# Heavy and Light Chain Changes Against an HMA Domain

The target was the HMA domain-containing protein from Desulfovibrionaceae.

Target sequence: MKTIEVGGMHCGNCANSVTKTLSAVPGLSNVSVDLAKGLATFEGDAPEDVIKAAIDAIGFVPGAIK

Starting antibody Fv, each chain numbered sequentially from its own first residue: VH: QVQLVQSGAEVKKPGSSVKVSCKASGGIVISYQDSWVRQAPGQGLEWMGWIDTVTGKTNYAQKFQGRVIITADESSNTAYMELNSLKSEDTAVYYCAKPVFSFIRVGGTTKLVVDFIWGQGTMVTVSS VL: DIVLTQTPLSLPVSLGDQASISCRSSQSLLESSGSNYLHWYLQKPGQSPKLLIYKFTTRQSGVPDRFSGSGSGTDFTLKISRVEAEDLGVYFCSQDRRRRPITFGAGTKLELK

Modelled complex:
């Protein structure tokens, strides 16, 4: 299980959009978003640059992956 | 192959309104916005505004504030732009545009592909 | 709003020439990620604009490698190493920083001498 910081999420629809986008990344599963903490959690593996690019592409700020 | 198909050309009188539709079809679209851009004959591109399809919020260029209404209907994958109180200087081609994203595999590695797709344009002529 | 200034506005060329188009932004387009949100479009007569370069250097699918983008922060260049007939048209730079108003340069018409 890994987490990524996601800046700019301010509402439930933002969290849903991040969830849908990360769920579309091949190799990722079990995506969930903690809106209050600005974090997304996921299972599986994908290149970090692709995960960050996906978040950037929908207009949010990708942060650290841990 | 995602396509944006716009409604047909319109001829309008000054003072009236026009509503242009833009339907997305032909694939899965991951996108957060529908933008509207116009181009008067022989002129450059002029951004009119956009709707954030995630939040439903709109952002209009100052020039069009109060005259433009942009909406989206998720159930039909269709966005709309309505421009009110038309004048002859509103004669232009009106485009919808949106970013689209997809993931492809190249040699076992995932890559993000981004494009900005545009509708075919809708000519609106305002005869004075 | 962010103002984009393109130069030149008209660029007459012969086929086979190298062409260079400049776009200057009134504000830095550089994000903390190291990306610049400056894009290049080509509009051929009678057609809608088509994206050529995403985020100042990334060529779109089907765009020949004779097109290259470069620059930093506020100054950006689109270069065509060897102009072909299919490259003629009007080139626009644009910016779309994260959920902010989009703006366009005035365009550069690439045309035969």
């Amino acid at each position: 299980m890994k987490t990524i910081e996601v800046g700019g999420m301010h509402c439930g629809n933002c969290a849903n959009s991040v969830t849908k986008t990360l769920s579309a990344v091949p190799g990722l599963s079990n995506v969930s978003v903690d809106l209050a903490k600005g974090l997304a959690t996921f299972e599986g593996d994908a290149p970090e640059d692709v995960i960050k690019a996906a978040i950037d592409a929908i207009g949010f700020v990708p942060g650290a992956i841990k | 192959q995602v396509q944006l198909v716009q409604s047909g050309a319109e001829v309008k009188k000054p003072g009236s309104s026009v509503k242009v539709s833009c339907k997305a079809s032909g694939g899965i679209v991951i996108s957060y916005q529908d933008s509207w851009v116009r181009q008067a004959p022989g002129q450059g591109l002029e951004w009119m505004g956009w709707i954030d399809t995630v939040t439903g919020k709109t952002n209009y260029a100052q020039k069009f504030q109060g005259r433009v209404i942009i909406t989206a209907d998720e159930s039909s994958n269709t966005a709309y732009m309505e421009l009110n109180s038309l004048k002859s200087e509103d004669t232009a081609v009106y485009y919808c545009a949106k970013p689209v994203f997809s993931f492809i595999r190249v040699g076992g590695t995932t890559k993000l592909v981004v494009d900005f797709i545009w509708g075919q344009g809708t000519m609106v002529t305002v005869s004075s | 709003d962010i103002v984009l200034t393109q130069t030149p506005l008209s660029l007459p060329v012969s086929l086979g020439d190298q062409a260079s188009i400049s776009c200057r932004s009134s504000q830095s387009l550089l994000e903390s990620s190291g990306s610049n949100y400056l894009h290049w479009y080509l509009q051929k007569p009678g057609q809608s604009p088509k994206l050529l370069i995403y985020k100042f250097t990334t060529r779109q699918s089907g765009v020949p490698d004779r097109f290259s983008g470069s620059g930093s922060g506020t100054d950006f260049t689109l270069k065509i190493s060897r102009v072909e007939a299919e490259d003629l048209g009007v080139y626009f730079c644009s910016q779309d920083r994260r959920r902010r108003p989009i703006t366009f340069g005035a365009g550069t018409k690439l045309e035969l001498k």

Every structure and every binding effect described here was computed, not measured at the bench.

## CDR-H3 and the Ala24–Ala54 surface

Mutant 1 combined heavy Phe103Asp + light Lys55Phe, and a large predicted loss of affinity followed. The parent, here the starting design, stayed in place. In it, heavy Phe103 in CDR-H3 lay against target Ala24, Val25, Pro26, Val50 and Ala54, while light Lys55 in CDR-L2 formed a salt bridge with target Asp56. The mutant's interface could not be modelled reliably. A charged Asp probably suits that largely nonpolar patch poorly, and Phe cannot replace the lysine's charge; the two effects were not separated.

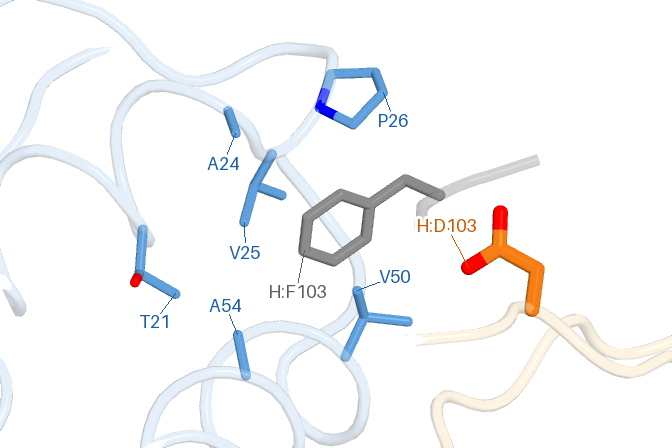
Heavy Phe103Asp (old side chain gray, new orange) laid onto the earlier pose, with target Thr21, Ala24, Val25, Pro26, Val50 and Ala54 in blue. Here and below, any dashes link polar atoms that lie close in one sampled model; a bond that most other predictions lack is treated as absent in the text.

Mutant 2 carried heavy Phe101Val + heavy Phe103Trp + heavy Thr109Ile + light Tyr37Phe. Together these changes were predicted to weaken binding, and the parent was kept. Phe101 had covered target Ala57 and Ile58; Val101 reached only Ala57. Trp103 held most of Phe103's contacts but lost Val50. In CDR-L1, Tyr37 had hydrogen-bonded to target Asp56, whereas Phe37 merely grazed it, as expected without the hydroxyl. Residue 109 made no firm contact either way.

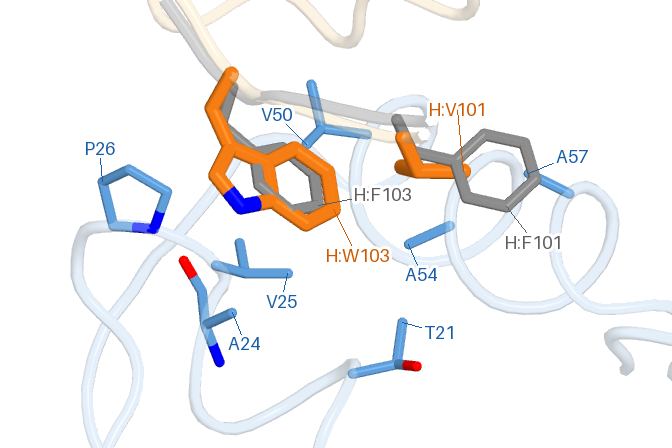
Heavy Phe103Trp and Phe101Val, with target Thr21, Ala24, Val25, Pro26, Val50, Ala54 and Ala57.

Mutant 3 joined heavy Tyr32Trp + heavy Thr55Asn + heavy Phe101Trp + heavy Phe103Ile. It was expected to reduce affinity, so the parent held. Ile103 kept only Pro26 of Phe103's five target partners, plausibly because it is smaller and lacks the ring. Trp101 exchanged Ile58 for Thr21 and Ala54 while keeping Ala57. In CDR-H1, Trp32 touched Ile58 but gave up Ala57 and Gly59. Residue 55 in CDR-H2 stayed peripheral.

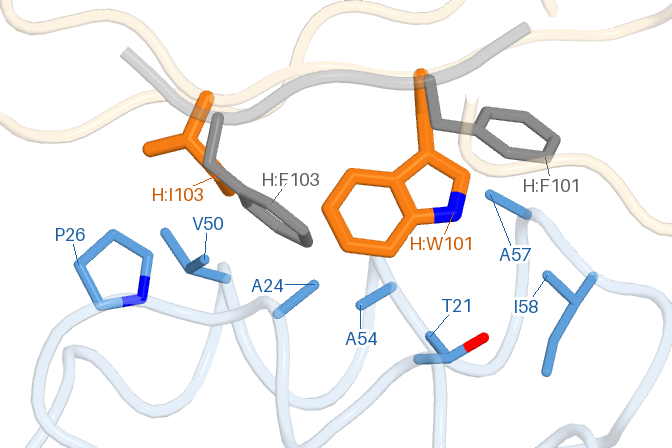
Heavy Phe103Ile and Phe101Trp, with target Thr21, Ala24, Pro26, Val50, Ala54, Ala57 and Ile58.

Mutant 4 paired heavy Phe103Arg + heavy Thr110Val. The pair was predicted to destabilize the complex severely, and the parent remained. Thr110 had rested on target Pro26, beside Phe103's patch. No dependable interface was modelled, so the new contacts cannot be read. Arg103 would place a positive charge against mostly nonpolar residues, a likely problem, though Val110 was not tested alone.

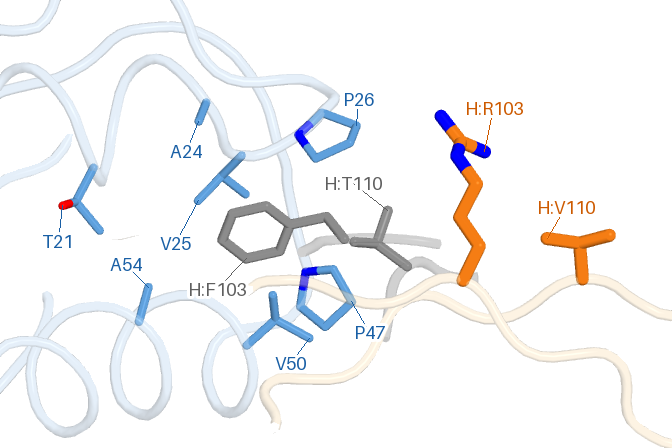
Heavy Phe103Arg and Thr110Val laid onto the earlier pose, with target Thr21, Ala24, Val25, Pro26, Pro47, Val50 and Ala54.

Mutant 5 introduced heavy Phe103Leu + light Lys55Gln. Another large predicted loss left the parent unchanged. Leu is nonpolar but lacks Phe's aromatic ring, and Gln lacks the charge that Lys55 used to pair with target Asp56. Either could have contributed; without a reliable modelled interface, their shares remain unknown.

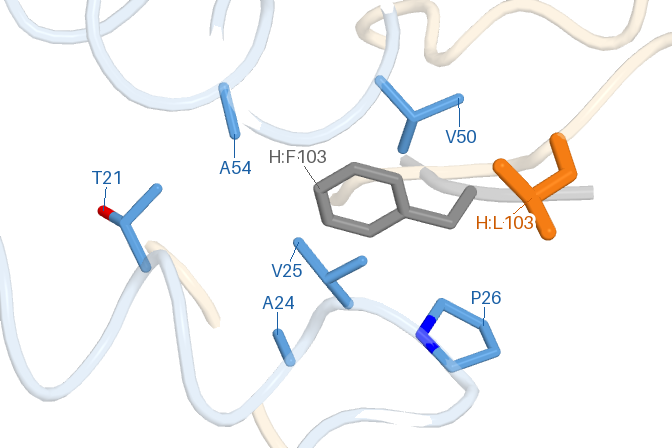
Heavy Phe103Leu, with target Thr21, Ala24, Val25, Pro26, Val50 and Ala54.

## CDR-H2 and the Cys11–Lys20 segment

Mutant 6 brought together heavy Gln33Ile + heavy Val54Asp + heavy Thr55Ala + heavy Lys57Met. This set was predicted to strengthen binding, and all four changes passed into the new parent. Val54 had packed on target Asn13 and Ser17, with a backbone hydrogen bond to Asn13. Asp54 kept Ser17 and gained a salt bridge with target Lys20, a natural pairing of opposite charges. Met57 now packed on Cys11, where Lys57 had made no steady contact. Heavy Tyr32 shifted from Ala57 and Ile58 to Lys20. Residues 33 and 55 gained no firm contacts, and no single change can claim the gain.

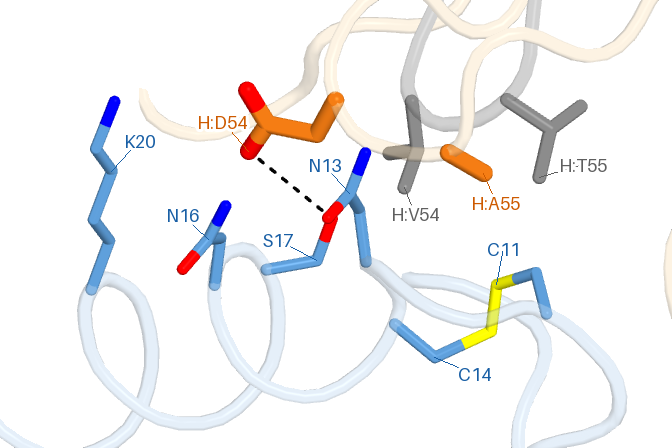
Heavy Val54Asp and Thr55Ala, with target Cys11, Asn13, Cys14, Asn16, Ser17 and Lys20.

## The light chain around Asp56

Mutant 7 combined heavy Leu112Ile + light Arg98Asp, with a predicted loss of affinity; the parent stood. Light Arg98 in CDR-L3 had formed a salt bridge with target Asp56, bonded to the backbone of Phe60 and packed on Phe60 and Val61. Asp98 only skimmed Gly59 and Val61, and its negative charge could not pair with Asp56. In CDR-H3, Ile112 kept Leu112's contact with Ala53 and added Ala54.

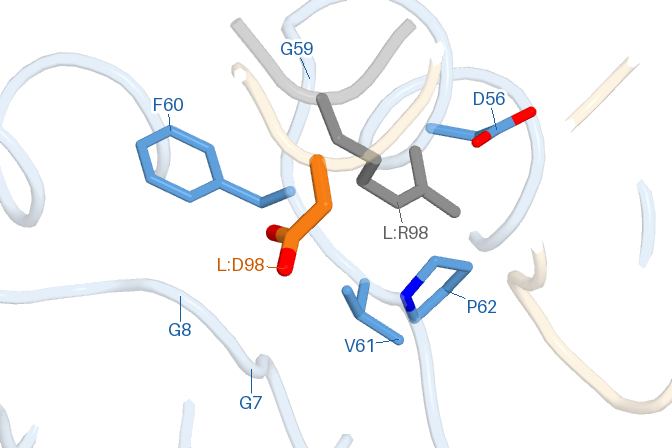
Light Arg98Asp, with target Gly7, Gly8, Asp56, Gly59, Phe60, Val61 and Pro62.

Mutant 8 held heavy Asp52Asn + light Tyr37Glu. It was predicted to weaken binding, and the parent was retained. Glu37 replaced Tyr37's hydrogen bond to target Asp56 with a negative charge beside another, a probable source of repulsion. In CDR-H2, Asp52 had only brushed Ser17, and Asn52 made no steady contact. Light Arg98 also lost its bond to the Phe60 backbone.

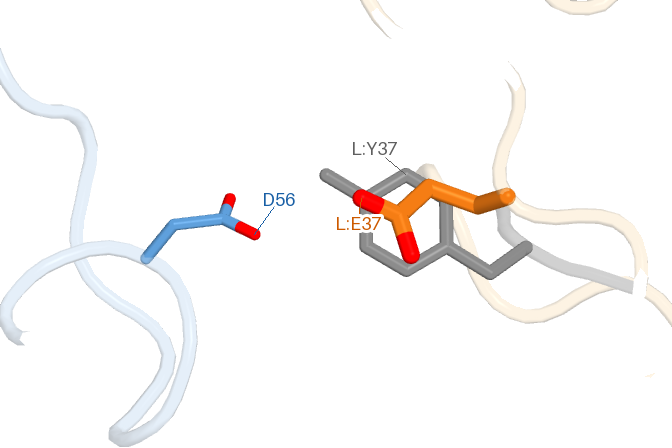
Light Tyr37Glu, with target Asp56.

Mutant 9 carried heavy Thr110Leu + light Tyr37Arg. A predicted gain in affinity made it the new parent, with both changes kept. Arg37 formed a salt bridge with target Asp56 and a hydrogen bond to that residue's backbone, consistent with the site's preference for positive charge. Leu110 kept Pro26 and added Pro47 and Val50, a wider nonpolar contact than Thr110 had made. The two contributions were not separated.

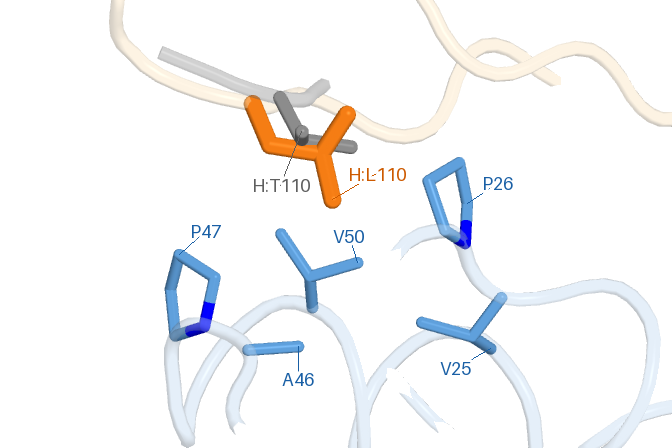
Heavy Thr110Leu, with target Val25, Pro26, Ala46, Pro47 and Val50.

## Asp54 and its neighbors in the heavy chain

Mutant 10 joined heavy Asp54Glu + heavy Lys111Tyr, and it was expected to reduce affinity. The parent remained. There, Asp54 paired with target Lys20, packed on Asn16 and Ser17, and made a backbone hydrogen bond to Asn16. Glu54 kept the salt bridge but lost Asn16, perhaps because its longer side chain sat differently. Contacts from heavy Asp52 to Ser17 and Met57 to Cys11 also disappeared. Residue 111, in CDR-H3, only grazed Val50 before and after.

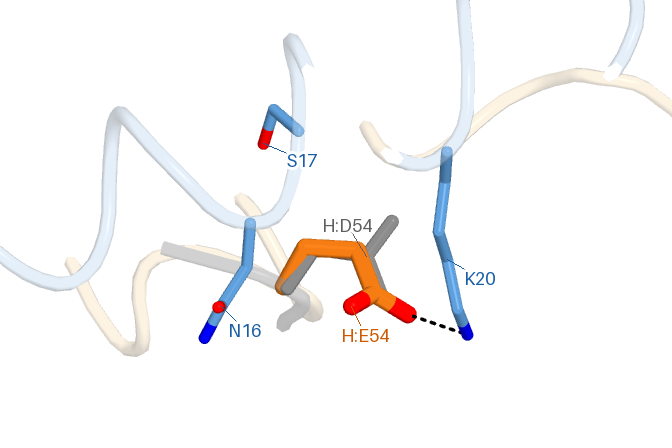
Heavy Asp54Glu, with target Asn16, Ser17 and Lys20.

Mutant 11 paired heavy Phe103Trp + light Arg99Ile. A large predicted loss kept the parent in place. Light Arg99 in CDR-L3 had packed on target Phe60 and hydrogen-bonded to the backbone of Ile58; Ile has no polar side-chain group to make that bond. Trp103 again replaced the Phe facing Ala24, Val25, Pro26 and Val50. The interface was not modelled reliably, so blame cannot be divided.

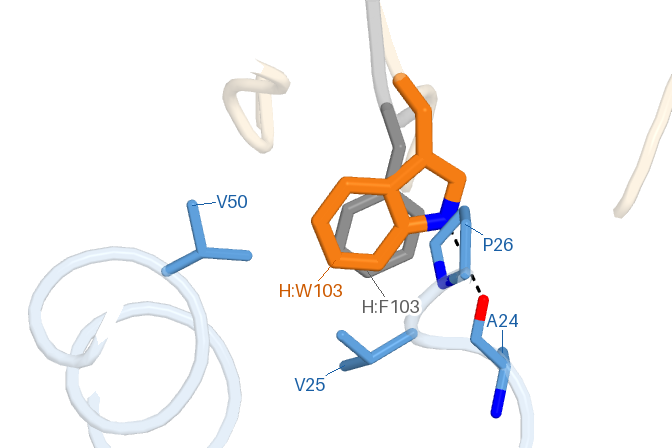
Heavy Phe103Trp, with target Ala24, Val25, Pro26 and Val50.

Mutant 12 contained heavy Tyr32Trp + heavy Asp54Thr + light Ser35Gln + light Arg99Lys. These were predicted to destabilize the complex, and the parent held. Thr54 still packed on Asn16 and Ser17, but, being uncharged, had no salt bridge with Lys20. Trp32 kept Lys20 and lost Thr21, including Tyr32's bond to its backbone. Lys99 abandoned Ile58 and Phe60, only grazing His10. Light residue 35 had no steady contact in either design.

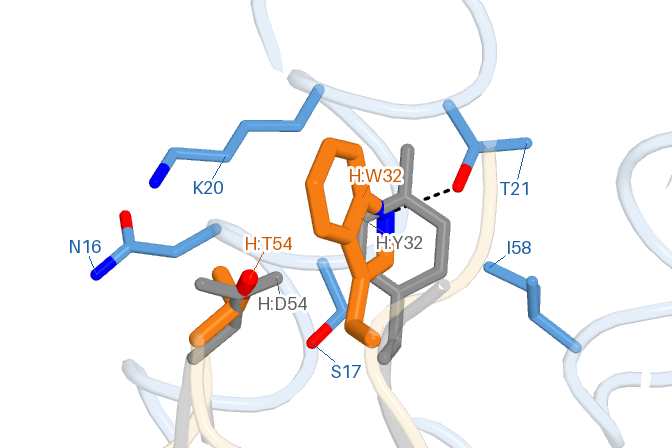
Heavy Asp54Thr and Tyr32Trp, with target Asn16, Ser17, Lys20, Thr21 and Ile58.

Mutant 13 combined heavy Asp54Leu + light Tyr54Ile, giving a predicted loss; the parent was unchanged. Leu54 packed on Ser17 alone, and a nonpolar side chain cannot form the salt bridge with Lys20. Heavy Asp52 and Met57 lost their contacts with Ser17 and Cys11 too. Light Tyr54, a framework residue, had only skimmed Asp56 and Ala57, and Ile54 made no steady contact.

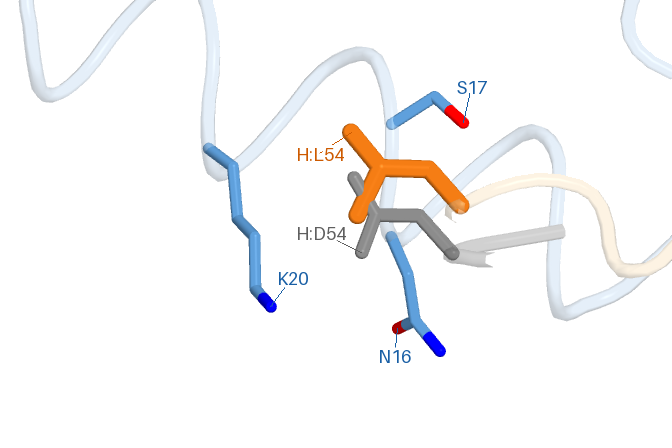
Heavy Asp54Leu, with target Asn16, Ser17 and Lys20.

## CDR-H3 near Pro26 and Val50

Mutant 14 carried heavy Leu110Tyr + light Glu31Asp, and it was predicted to weaken binding, leaving the parent as it was. Tyr110 kept Leu110's contacts with Pro26, Pro47 and Val50 and even gained a hydrogen bond to the Pro26 backbone. Light residue 31, in CDR-L1, remained a negative charge near target Asp56. The contacts do not explain the loss.

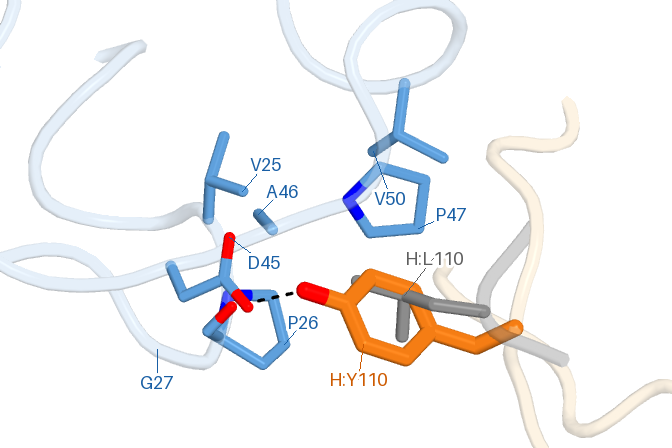
Heavy Leu110Tyr, with target Val25, Pro26, Gly27, Asp45, Ala46, Pro47 and Val50.

## CDR-H1, CDR-H3 and Ile58

Mutant 15 joined heavy Tyr32Ala + heavy Pro99Leu. The pair was predicted to stabilize the complex, and both changes entered the new parent. Ala32 gave up Tyr32's contacts with Lys20 and Thr21, including its bond to the Thr21 backbone. In exchange, Leu99 in CDR-H3 packed on target Ile58, as did heavy Ile33, already present in CDR-H1. Added nonpolar contact at Ile58 may have outweighed what Tyr32 lost.

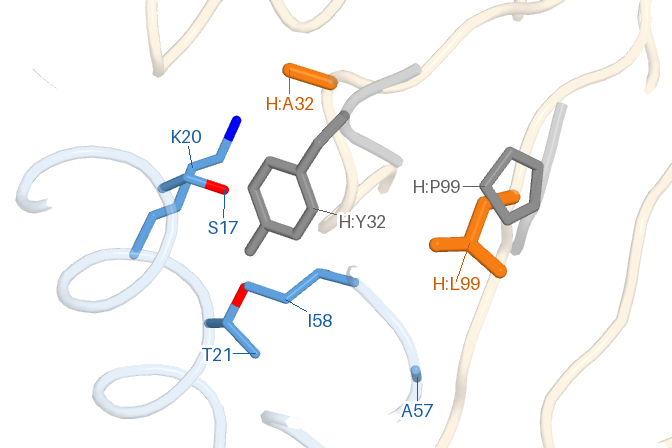
Heavy Tyr32Ala and Pro99Leu, with target Ser17, Lys20, Thr21, Ala57 and Ile58.

Mutant 16 held heavy Arg105Tyr + light Thr57Ser. Predicted affinity was essentially unchanged, and the parent stayed. Arg105 in CDR-H3 had no steady contact, and Tyr105 only brushed Pro26. Light residue 57, in CDR-L2, touched nothing steadily in either form. Both positions probably lie outside the working interface.

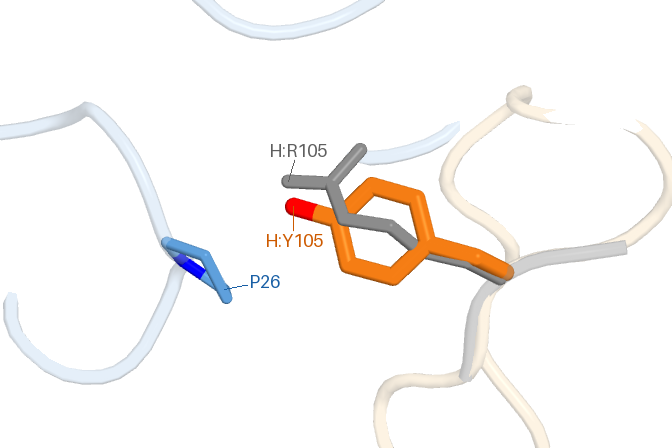
Heavy Arg105Tyr, with target Pro26.

Mutant 17 paired heavy Leu112Ile + light Glu31Asp, again with no appreciable predicted difference, so the parent was kept. Ile112 packed on target Ala53 and Ala54 just as Leu112 had, in keeping with their similar size and nonpolar character. Asp31 kept the same charge near Asp56. With both swaps tolerated here, Arg98Asp and Leu110Tyr become the likelier sources of the earlier losses in mutants 7 and 14.

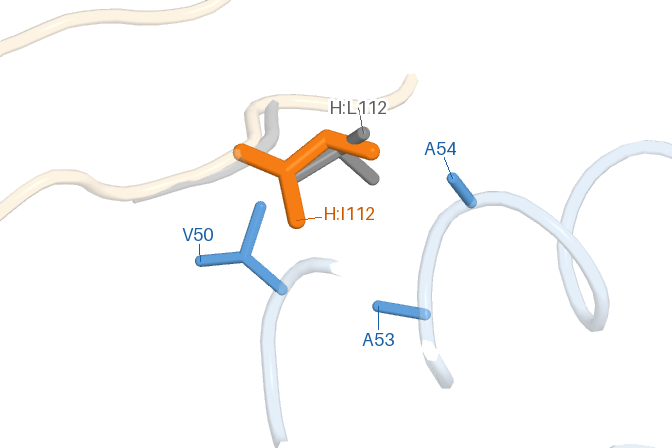
Heavy Leu112Ile, with target Val50, Ala53 and Ala54.

Mutant 18 introduced heavy Ala32Leu + heavy Asp52His, and a large predicted loss followed; the parent was retained. Leu32 packed on Ser17 and Ile58. His52 exchanged Asp52's hydrogen bond with Ser17 for contact with Phe60 and a bond to the Ile58 backbone. Meanwhile, heavy Asp54 lost its backbone bond to Asn16, and light Arg98 and Arg99 lost theirs to the backbones of Phe60 and Ile58. The new contacts perhaps came at the expense of those older ones.

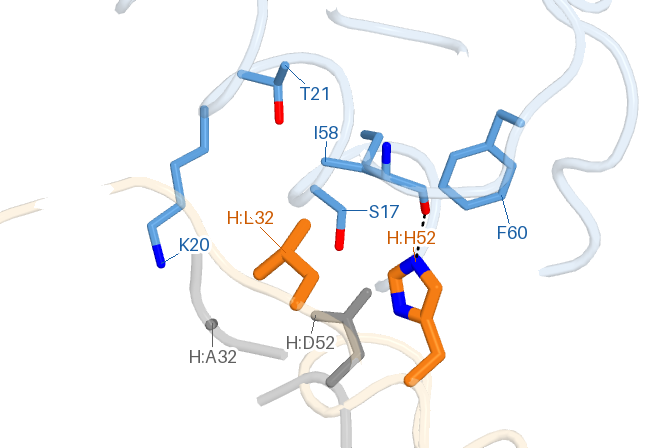
Heavy Ala32Leu and Asp52His, with target Ser17, Lys20, Thr21, Ile58 and Phe60.

## The final design

Mutant 15 remained the best design, with a large predicted gain over the start. It carried heavy Tyr32Ala + Gln33Ile + Val54Asp + Thr55Ala + Lys57Met + Pro99Leu + Thr110Leu and light Tyr37Arg.

Final sequence: VH: QVQLVQSGAEVKKPGSSVKVSCKASGGIVISAIDSWVRQAPGQGLEWMGWIDTDAGMTNYAQKFQGRVIITADESSNTAYMELNSLKSEDTAVYYCAKLVFSFIRVGGTLKLVVDFIWGQGTMVTVSS VL: DIVLTQTPLSLPVSLGDQASISCRSSQSLLESSGSNRLHWYLQKPGQSPKLLIYKFTTRQSGVPDRFSGSGSGTDFTLKISRVEAEDLGVYFCSQDRRRRPITFGAGTKLELK

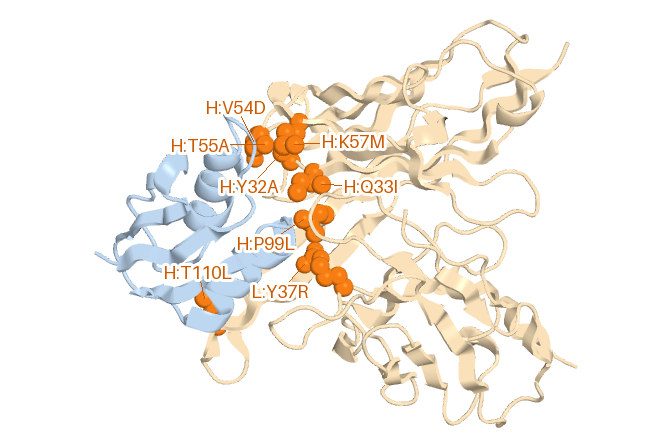
The whole final complex, target pale blue and binder pale orange, with side chains that differ from the start as orange spheres.

## What this target wants from a binder

The predictions favor a nonpolar heavy-chain center. Phe103 belongs against Ala24, Val25, Pro26 and Val50: Asp, Arg, Leu, Ile and Trp all appeared in losing mutants, though always with other changes. Leu110 suits Pro26, Pro47 and Val50, with Tyr the probable weaker choice. Leu or Ile serves at 112, while Leu99 and Ile33 can cover Ile58.

At heavy 54, Asp is favored for Lys20 and Asn16; Glu, Thr and Leu each accompanied a loss. Keeping Asp52 near Ser17 also looks prudent. Small Ala32 was accepted alongside Leu99, whereas Trp32 and Leu32 appeared only in losing combinations.

Around target Asp56, the light chain should present positive charge: Arg37, Lys55 and Arg98. Acidic residues at 37 or 98 are best avoided. Arg99 appears worth keeping for Phe60 and the Ile58 backbone, since Ile and Lys both came with losses, though neither was tested alone.